Designing a minibinder against Cas2

The starting design is a 63-residue, three-helix minibinder that lays its first and third helices against the CRISPR-associated endoribonuclease Cas2 from Pseudomonadota. All structures and binding outcomes here are computed predictions, not measurements.

Target sequence: MQADEVRFMWLMVFFDLPTRTKPQRRRANRFRQFLKKDGYIMLQFSVYARVCRGQDAVDKHVRRVRTSLPKEGSVRTLQVTDRQYGRMELMLGIAPKTEEIGSSQMVLL

Starting binder: QEKLSPKTRKAFKEVFSNLMERAAKKGSSEEVDKMFKEFAKNFKTMSVDEIFDLMEKLLELLD

The two are predicted to dock like this:
């Protein structure tokens, strides 16, 4: 039995926030820091994901995003299964940046 | 772990790396340091529940 697969899923958060003015950049930065502090990882600049233990954790974190919404822009959330998350592909159109190198720093633990 | 995709294993490691960065900035306790050592040593054999227990505790302690 694979109870672990049934018990966890991912909450994806996608946002489009204005960053033209200093106050807008500060608010966008604050939202990104909120997500990181709340246990999300950054998949790309405006796409974050959190592993969640059960539906209750997903619902909790959706509520936390709702209460932390920036005053401008848009935010989308999407729950996906771990299988769906595992199937996500990173496709690069030019020479890779070293984002993967940053992730390999965990090996030093 | 056979149950965790490579991408999911990488993501858990990234969560713990982010927590470690936060601990370095705030100054970590002996308890927090032990928890990071536990993760590094045991991650490959930990159950998903054990990983979550450790992750959630670190999030709380480093709040």

Binder helix 1 runs from target W10, D82 and Y85 past I41 to K36 and K37. Helix 3 covers target F8 and the strand from R50 to R53, offering acidic side chains to the arginines. Below, residues belong to the binder unless marked as the target's, and the baseline is the best design so far.

1. Q: What does K13R/E14D/F52L do? In helix 1, K13 has no lasting target contact and E14 touches target I41; in helix 3, F52 rests against target F8, V51, C52 and R53.
A: It underperforms badly in silico. L52 loses target F8 and C52, D14 only grazes target I41, and R13 stays unengaged. The shorter side chains probably leave gaps.

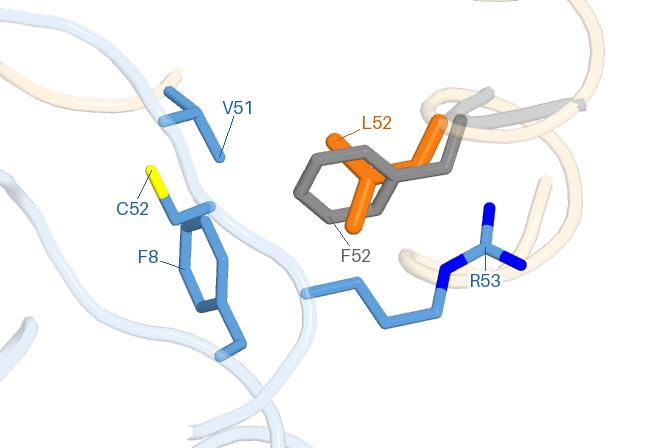
F52L beside target F8, V51, C52 and R53, with the old side chain gray, the new one orange and target residues blue. In every panel, a dashed line is a polar contact in that particular model; the description keeps to bonds found in a majority of the models.

2. Q: How does helix 1 respond to V15W/M20W? V15 sits against target I41, while M20 is outside the interface.
A: Affinity is expected to fall sharply. The binder cannot be placed reliably, so crowding by the large indole rings is only a guess.

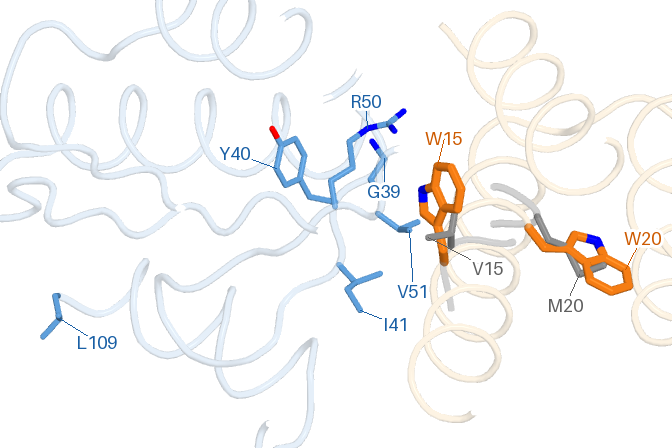
V15W/M20W with target G39, Y40, I41, R50 and V51.

3. Q: What about A11M/D53M? A11 in helix 1 meets target W10 and Y85, and D53 in helix 3 forms a salt bridge with target R53.
A: This variant greatly underperforms in silico, and its binding position is uncertain. Methionine may be too large at 11 and cannot pair charges at 53; either could matter.

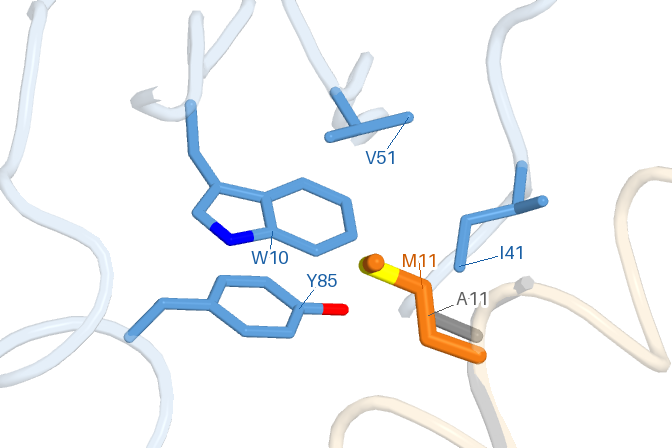
A11M laid onto the earlier design's pose, with target W10, I41, V51 and Y85.

4. Q: What follows from R22K/F39L/V48S? R22 in helix 1 hydrogen-bonds to the backbone of target K37, F39 in helix 2 is off the interface, and V48 in helix 3 touches target F8.
A: The swaps are expected to reduce affinity greatly. K22 scarcely reaches target K37, S48 still meets target F8, and D49 loses its backbone hydrogen bond to target R53. Polar serine may suit the aromatic neighbor poorly, but no swap is isolated.

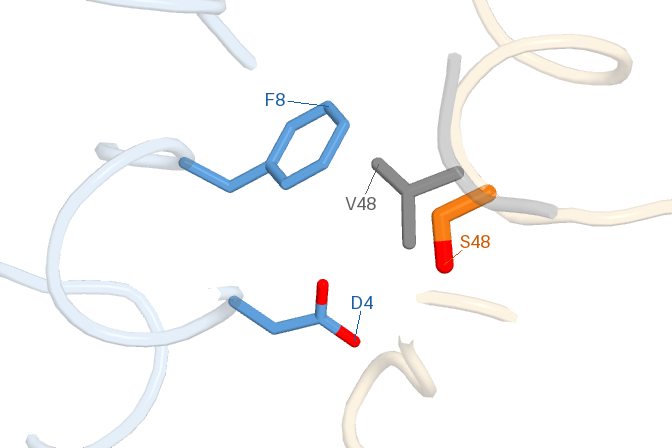
V48S beside target D4 and F8.

5. Q: How does K10R/F12W/R22Y fare in helix 1? K10 has no target partner, F12 touches target V51, and R22 holds target K37.
A: It underperforms in silico. R10 remains free, and both new rings keep the old partners, but Y22 lacks the hydrogen bond. Despite new polar contacts near the binder's N-terminus, M55 and L59 lose target V51 and G39, suggesting that added bulk shifts helix 3.

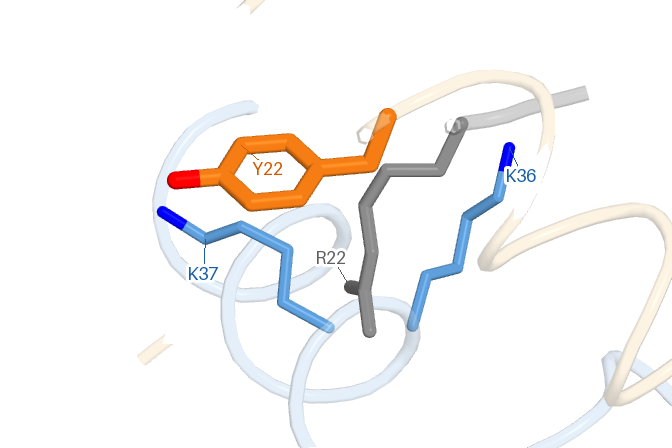
R22Y beside target K36 and K37.

6. Q: And E14D/F52E, where E14 touches target I41 and F52 spans target F8 and V51 through R53?
A: A large loss of affinity is predicted, with no dependable docking arrangement. Placing a carboxylate where an aromatic ring packed is probably costly.

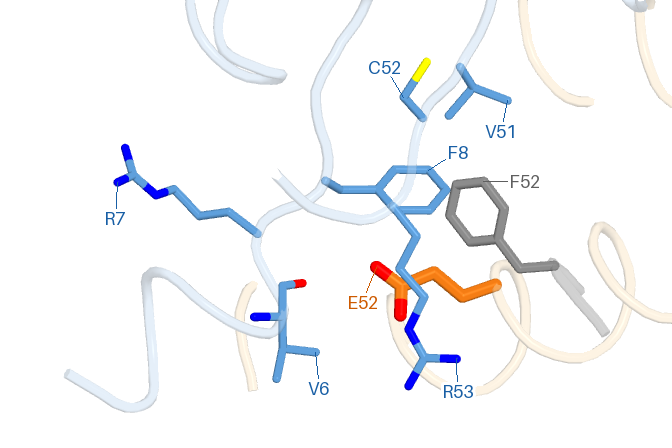
F52E among target R7, F8, V51, C52 and R53.

7. Q: What does L4I/F52Y do? L4, in the N-terminal loop, leans on target F8, as does F52 from its place along the strand.
A: It outperforms in silico and becomes the baseline. Y52 retains the ring's packing and adds hydrogen bonds to target R50 and the backbone of target R53. I4 only brushes target F8 and D82, while S5 and T8 gain hydrogen bonds to target D82 and W10, respectively. The tyrosine hydroxyl plausibly helps, though I4 may contribute.

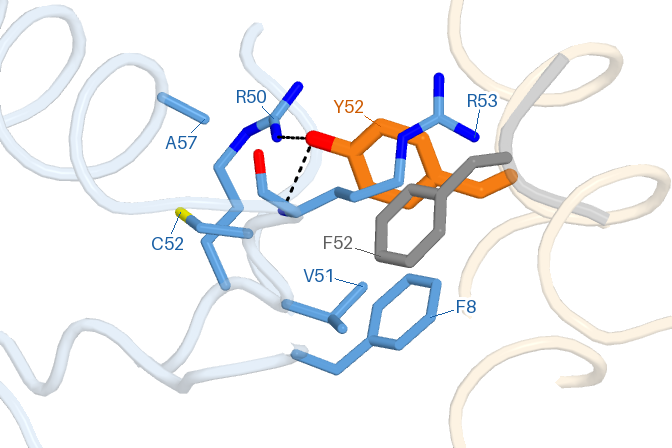
F52Y with target F8, R50, V51, C52 and R53.

8. Q: What happens with V48I/Y52L? Both original residues touch target F8, and Y52 also hydrogen-bonds to the strand.
A: This is expected to reduce affinity steeply. I48 keeps target F8, but L52 retains only packing against target V51 and R53. The new S5 and T8 bonds also vanish. As in variant 1, leucine seems a poor substitute for a ring.

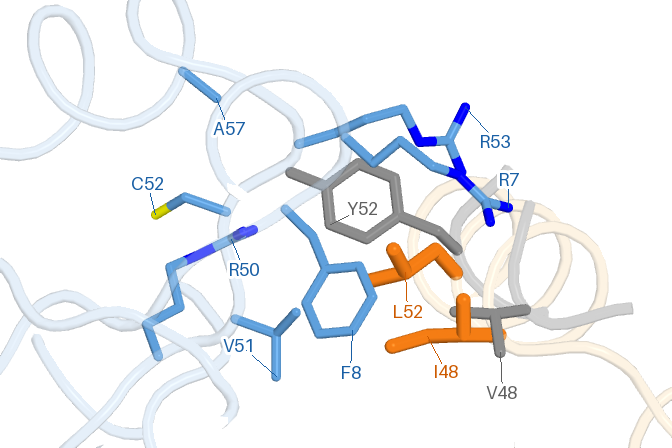
V48I/Y52L with target F8, R50, V51 and R53.

9. Q: How does helix 3 take Y52R/D53H/L59F? Y52 lies along the strand, D53 pairs with target R53, and L59 touches target G39.
A: The variant underperforms severely in silico and has no trustworthy placement. Adding positive charge and removing an acid beside target arginines is a likely problem.

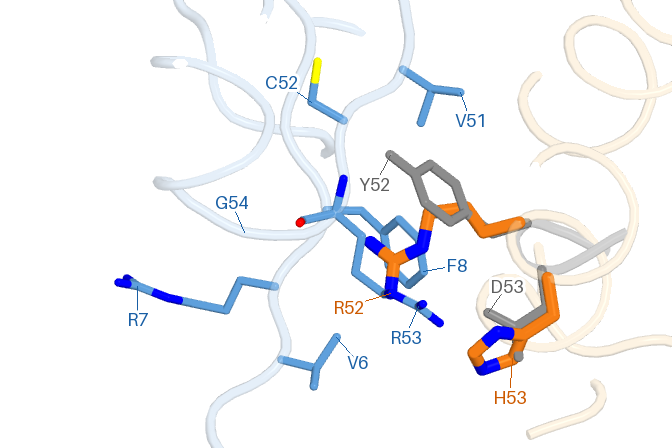
Y52R/D53H laid onto the earlier design's pose, with target R7, F8, V51 and R53.

10. Q: What of E21I/Y52H? E21 in helix 1 forms a salt bridge with target K36, and Y52 bonds to target R50 and R53.
A: Predicted affinity drops far below the baseline. I21 leaves the target, and H52 keeps target F8 and R53 without tyrosine's hydrogen bonds. Both the smaller, more polar ring and the missing salt bridge may count.

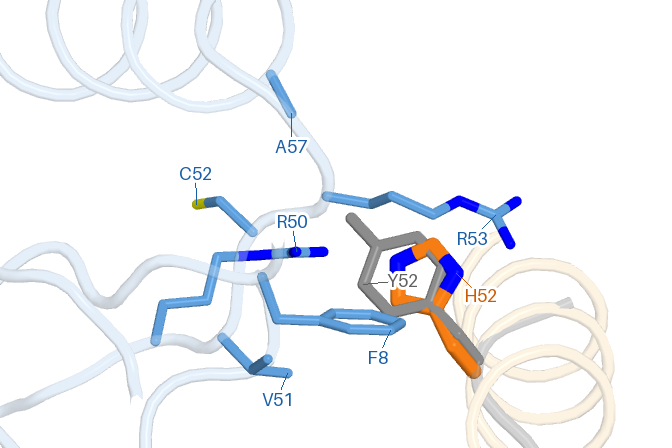
Y52H with target F8, R50, V51, C52 and R53.

11. Q: What does K10E/A11G/S28P bring? A11 rests on target W10, while K10 and the loop residue S28 lack steady target partners.
A: It is expected to enhance affinity, and all three swaps join the baseline. G11 lightly contacts target W10 and I41, E10 and P28 stay off the interface, and K7 gains packing against target M88. These contacts hardly explain the gain; glycine might allow a closer approach, or proline might stiffen the loop.

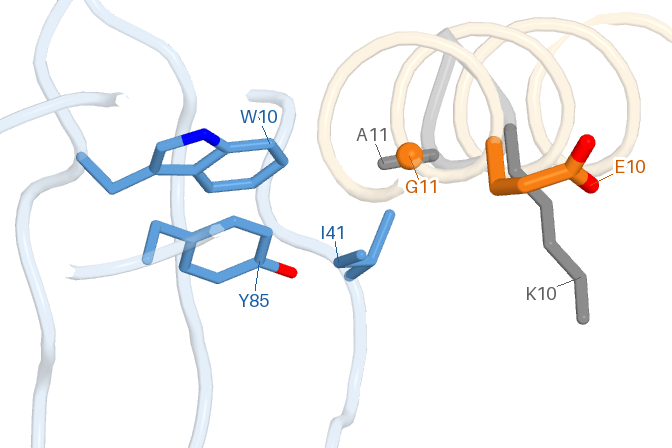
K10E/A11G with target W10, I41 and Y85.

12. Q: How does E14M/R22L/K44D compare? E14 touches target I41, R22 bonds to target K37, and K44 in helix 2 is unengaged.
A: It roughly matches the baseline in silico and is not kept. M14 and L22 preserve the packing. The hydrogen bond from 22 disappears, perhaps offset by a new one from N18 to the backbone of target Y40.

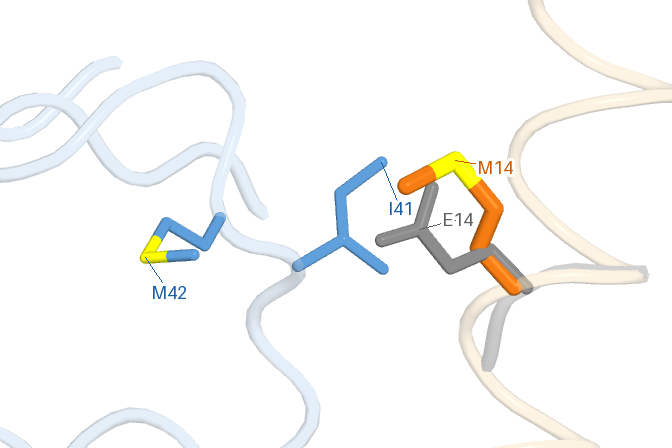
E14M beside target I41 and M42.

13. Q: What comes of K41E/T45S, at helix 2 positions without steady target contact?
A: Predicted affinity is essentially unchanged, and the baseline stays. Neither new residue engages Cas2, which probably explains the tolerance.

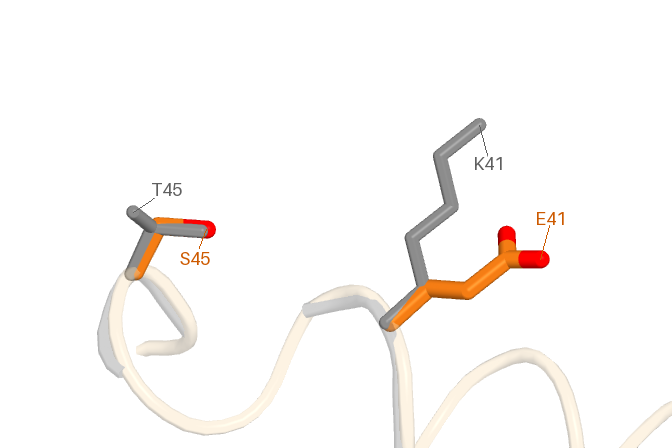
K41E/T45S, with no target residue near enough to draw.

14. Q: And E14M/F39E, with E14 against target I41 and F39 off the interface?
A: It underperforms in silico. M14 still meets target I41 and E39 finds no partner, so contacts offer no explanation. Since variant 12 tolerates E14M, suspicion falls on F39E, which may put charge into the binder's own core.

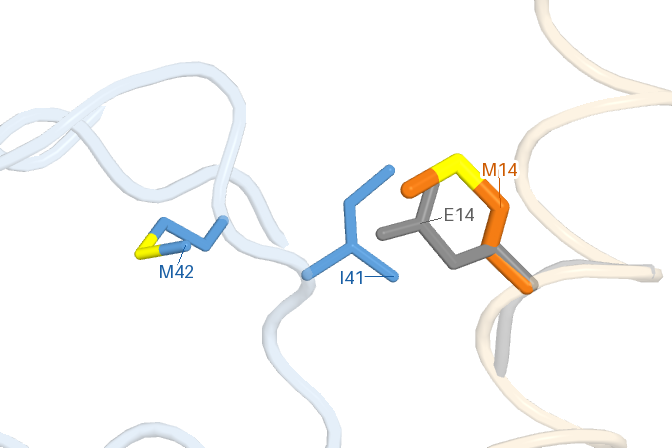
E14M with target I41 and M42.

15. Q: What does K3M/R22A do? In the baseline, loop residue K3 touches target D4 and shares a backbone hydrogen bond with target E5, while R22 holds target K37.
A: The pair is expected to reduce affinity. M3 merely skims target D82, and A22 target K37. E14 and N18 gain hydrogen bonds to the target backbone, apparently too little to repay losses at both ends of helix 1.

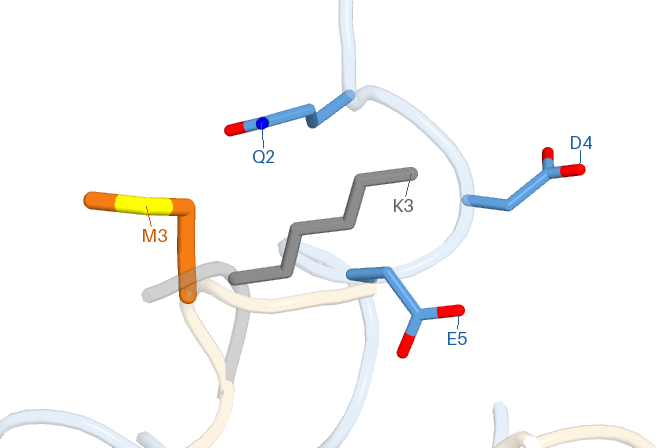
K3M with target Q2, D4 and E5.

16. Q: How about I4L/K7L? I4 now rests on target D82; K7 in helix 1 lies across target Y85, G86 and M88, hydrogen-bonding to the backbones of the latter two.
A: This variant underperforms in silico. Both leucines keep the packing, but L7 cannot make lysine's side-chain hydrogen bonds. That is the likeliest cost, though the swaps are not separated.

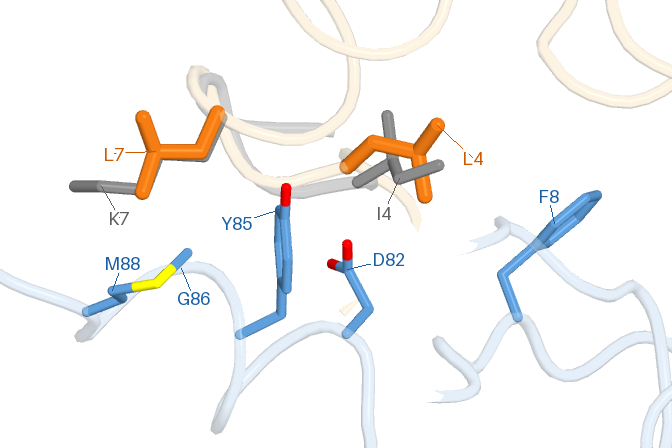
I4L/K7L with target F8, D82, Y85, G86 and M88.

The best design overall carries L4I/K10E/A11G/S28P/F52Y, from variants 7 and 11, and outperforms the start in silico.

Final binder: QEKISPKTREGFKEVFSNLMERAAKKGPSEEVDKMFKEFAKNFKTMSVDEIYDLMEKLLELLD

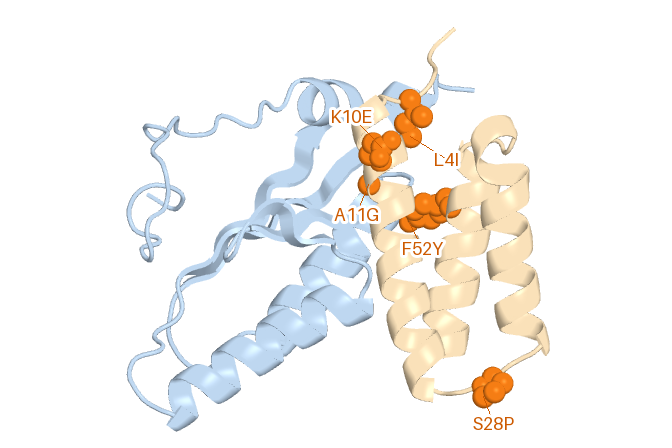
The final complex, with the target pale blue, the binder pale orange and side chains that differ from the start as orange spheres.

What does Cas2 want from a binder? The predictions favor a six-membered aromatic ring at 52, preferably tyrosine, packed against target F8 and V51 through R53 and hydrogen-bonded to that strand. Around it, the favored designs keep hydrophobic V48 on target F8, and acidic D49, D53 and E56 facing target R7, R53 and R50.

Along helix 1, they favor lysine at 7 for the target backbone, a very small residue at 11 beside target W10, and compact V15 on target I41. S5 and T8 supply hydrogen bonds to target D82, while E21 and R22 meet target K36 and K37. Methionine at 14 with leucine at 22 appears tolerable, as do modest changes at 41 and 45.

The predictions disfavor variants with leucine, histidine or a charge at 52, bulk at 11 or 15, or a replacement for F39. Every variant combines swaps, so each single-position preference remains an inference.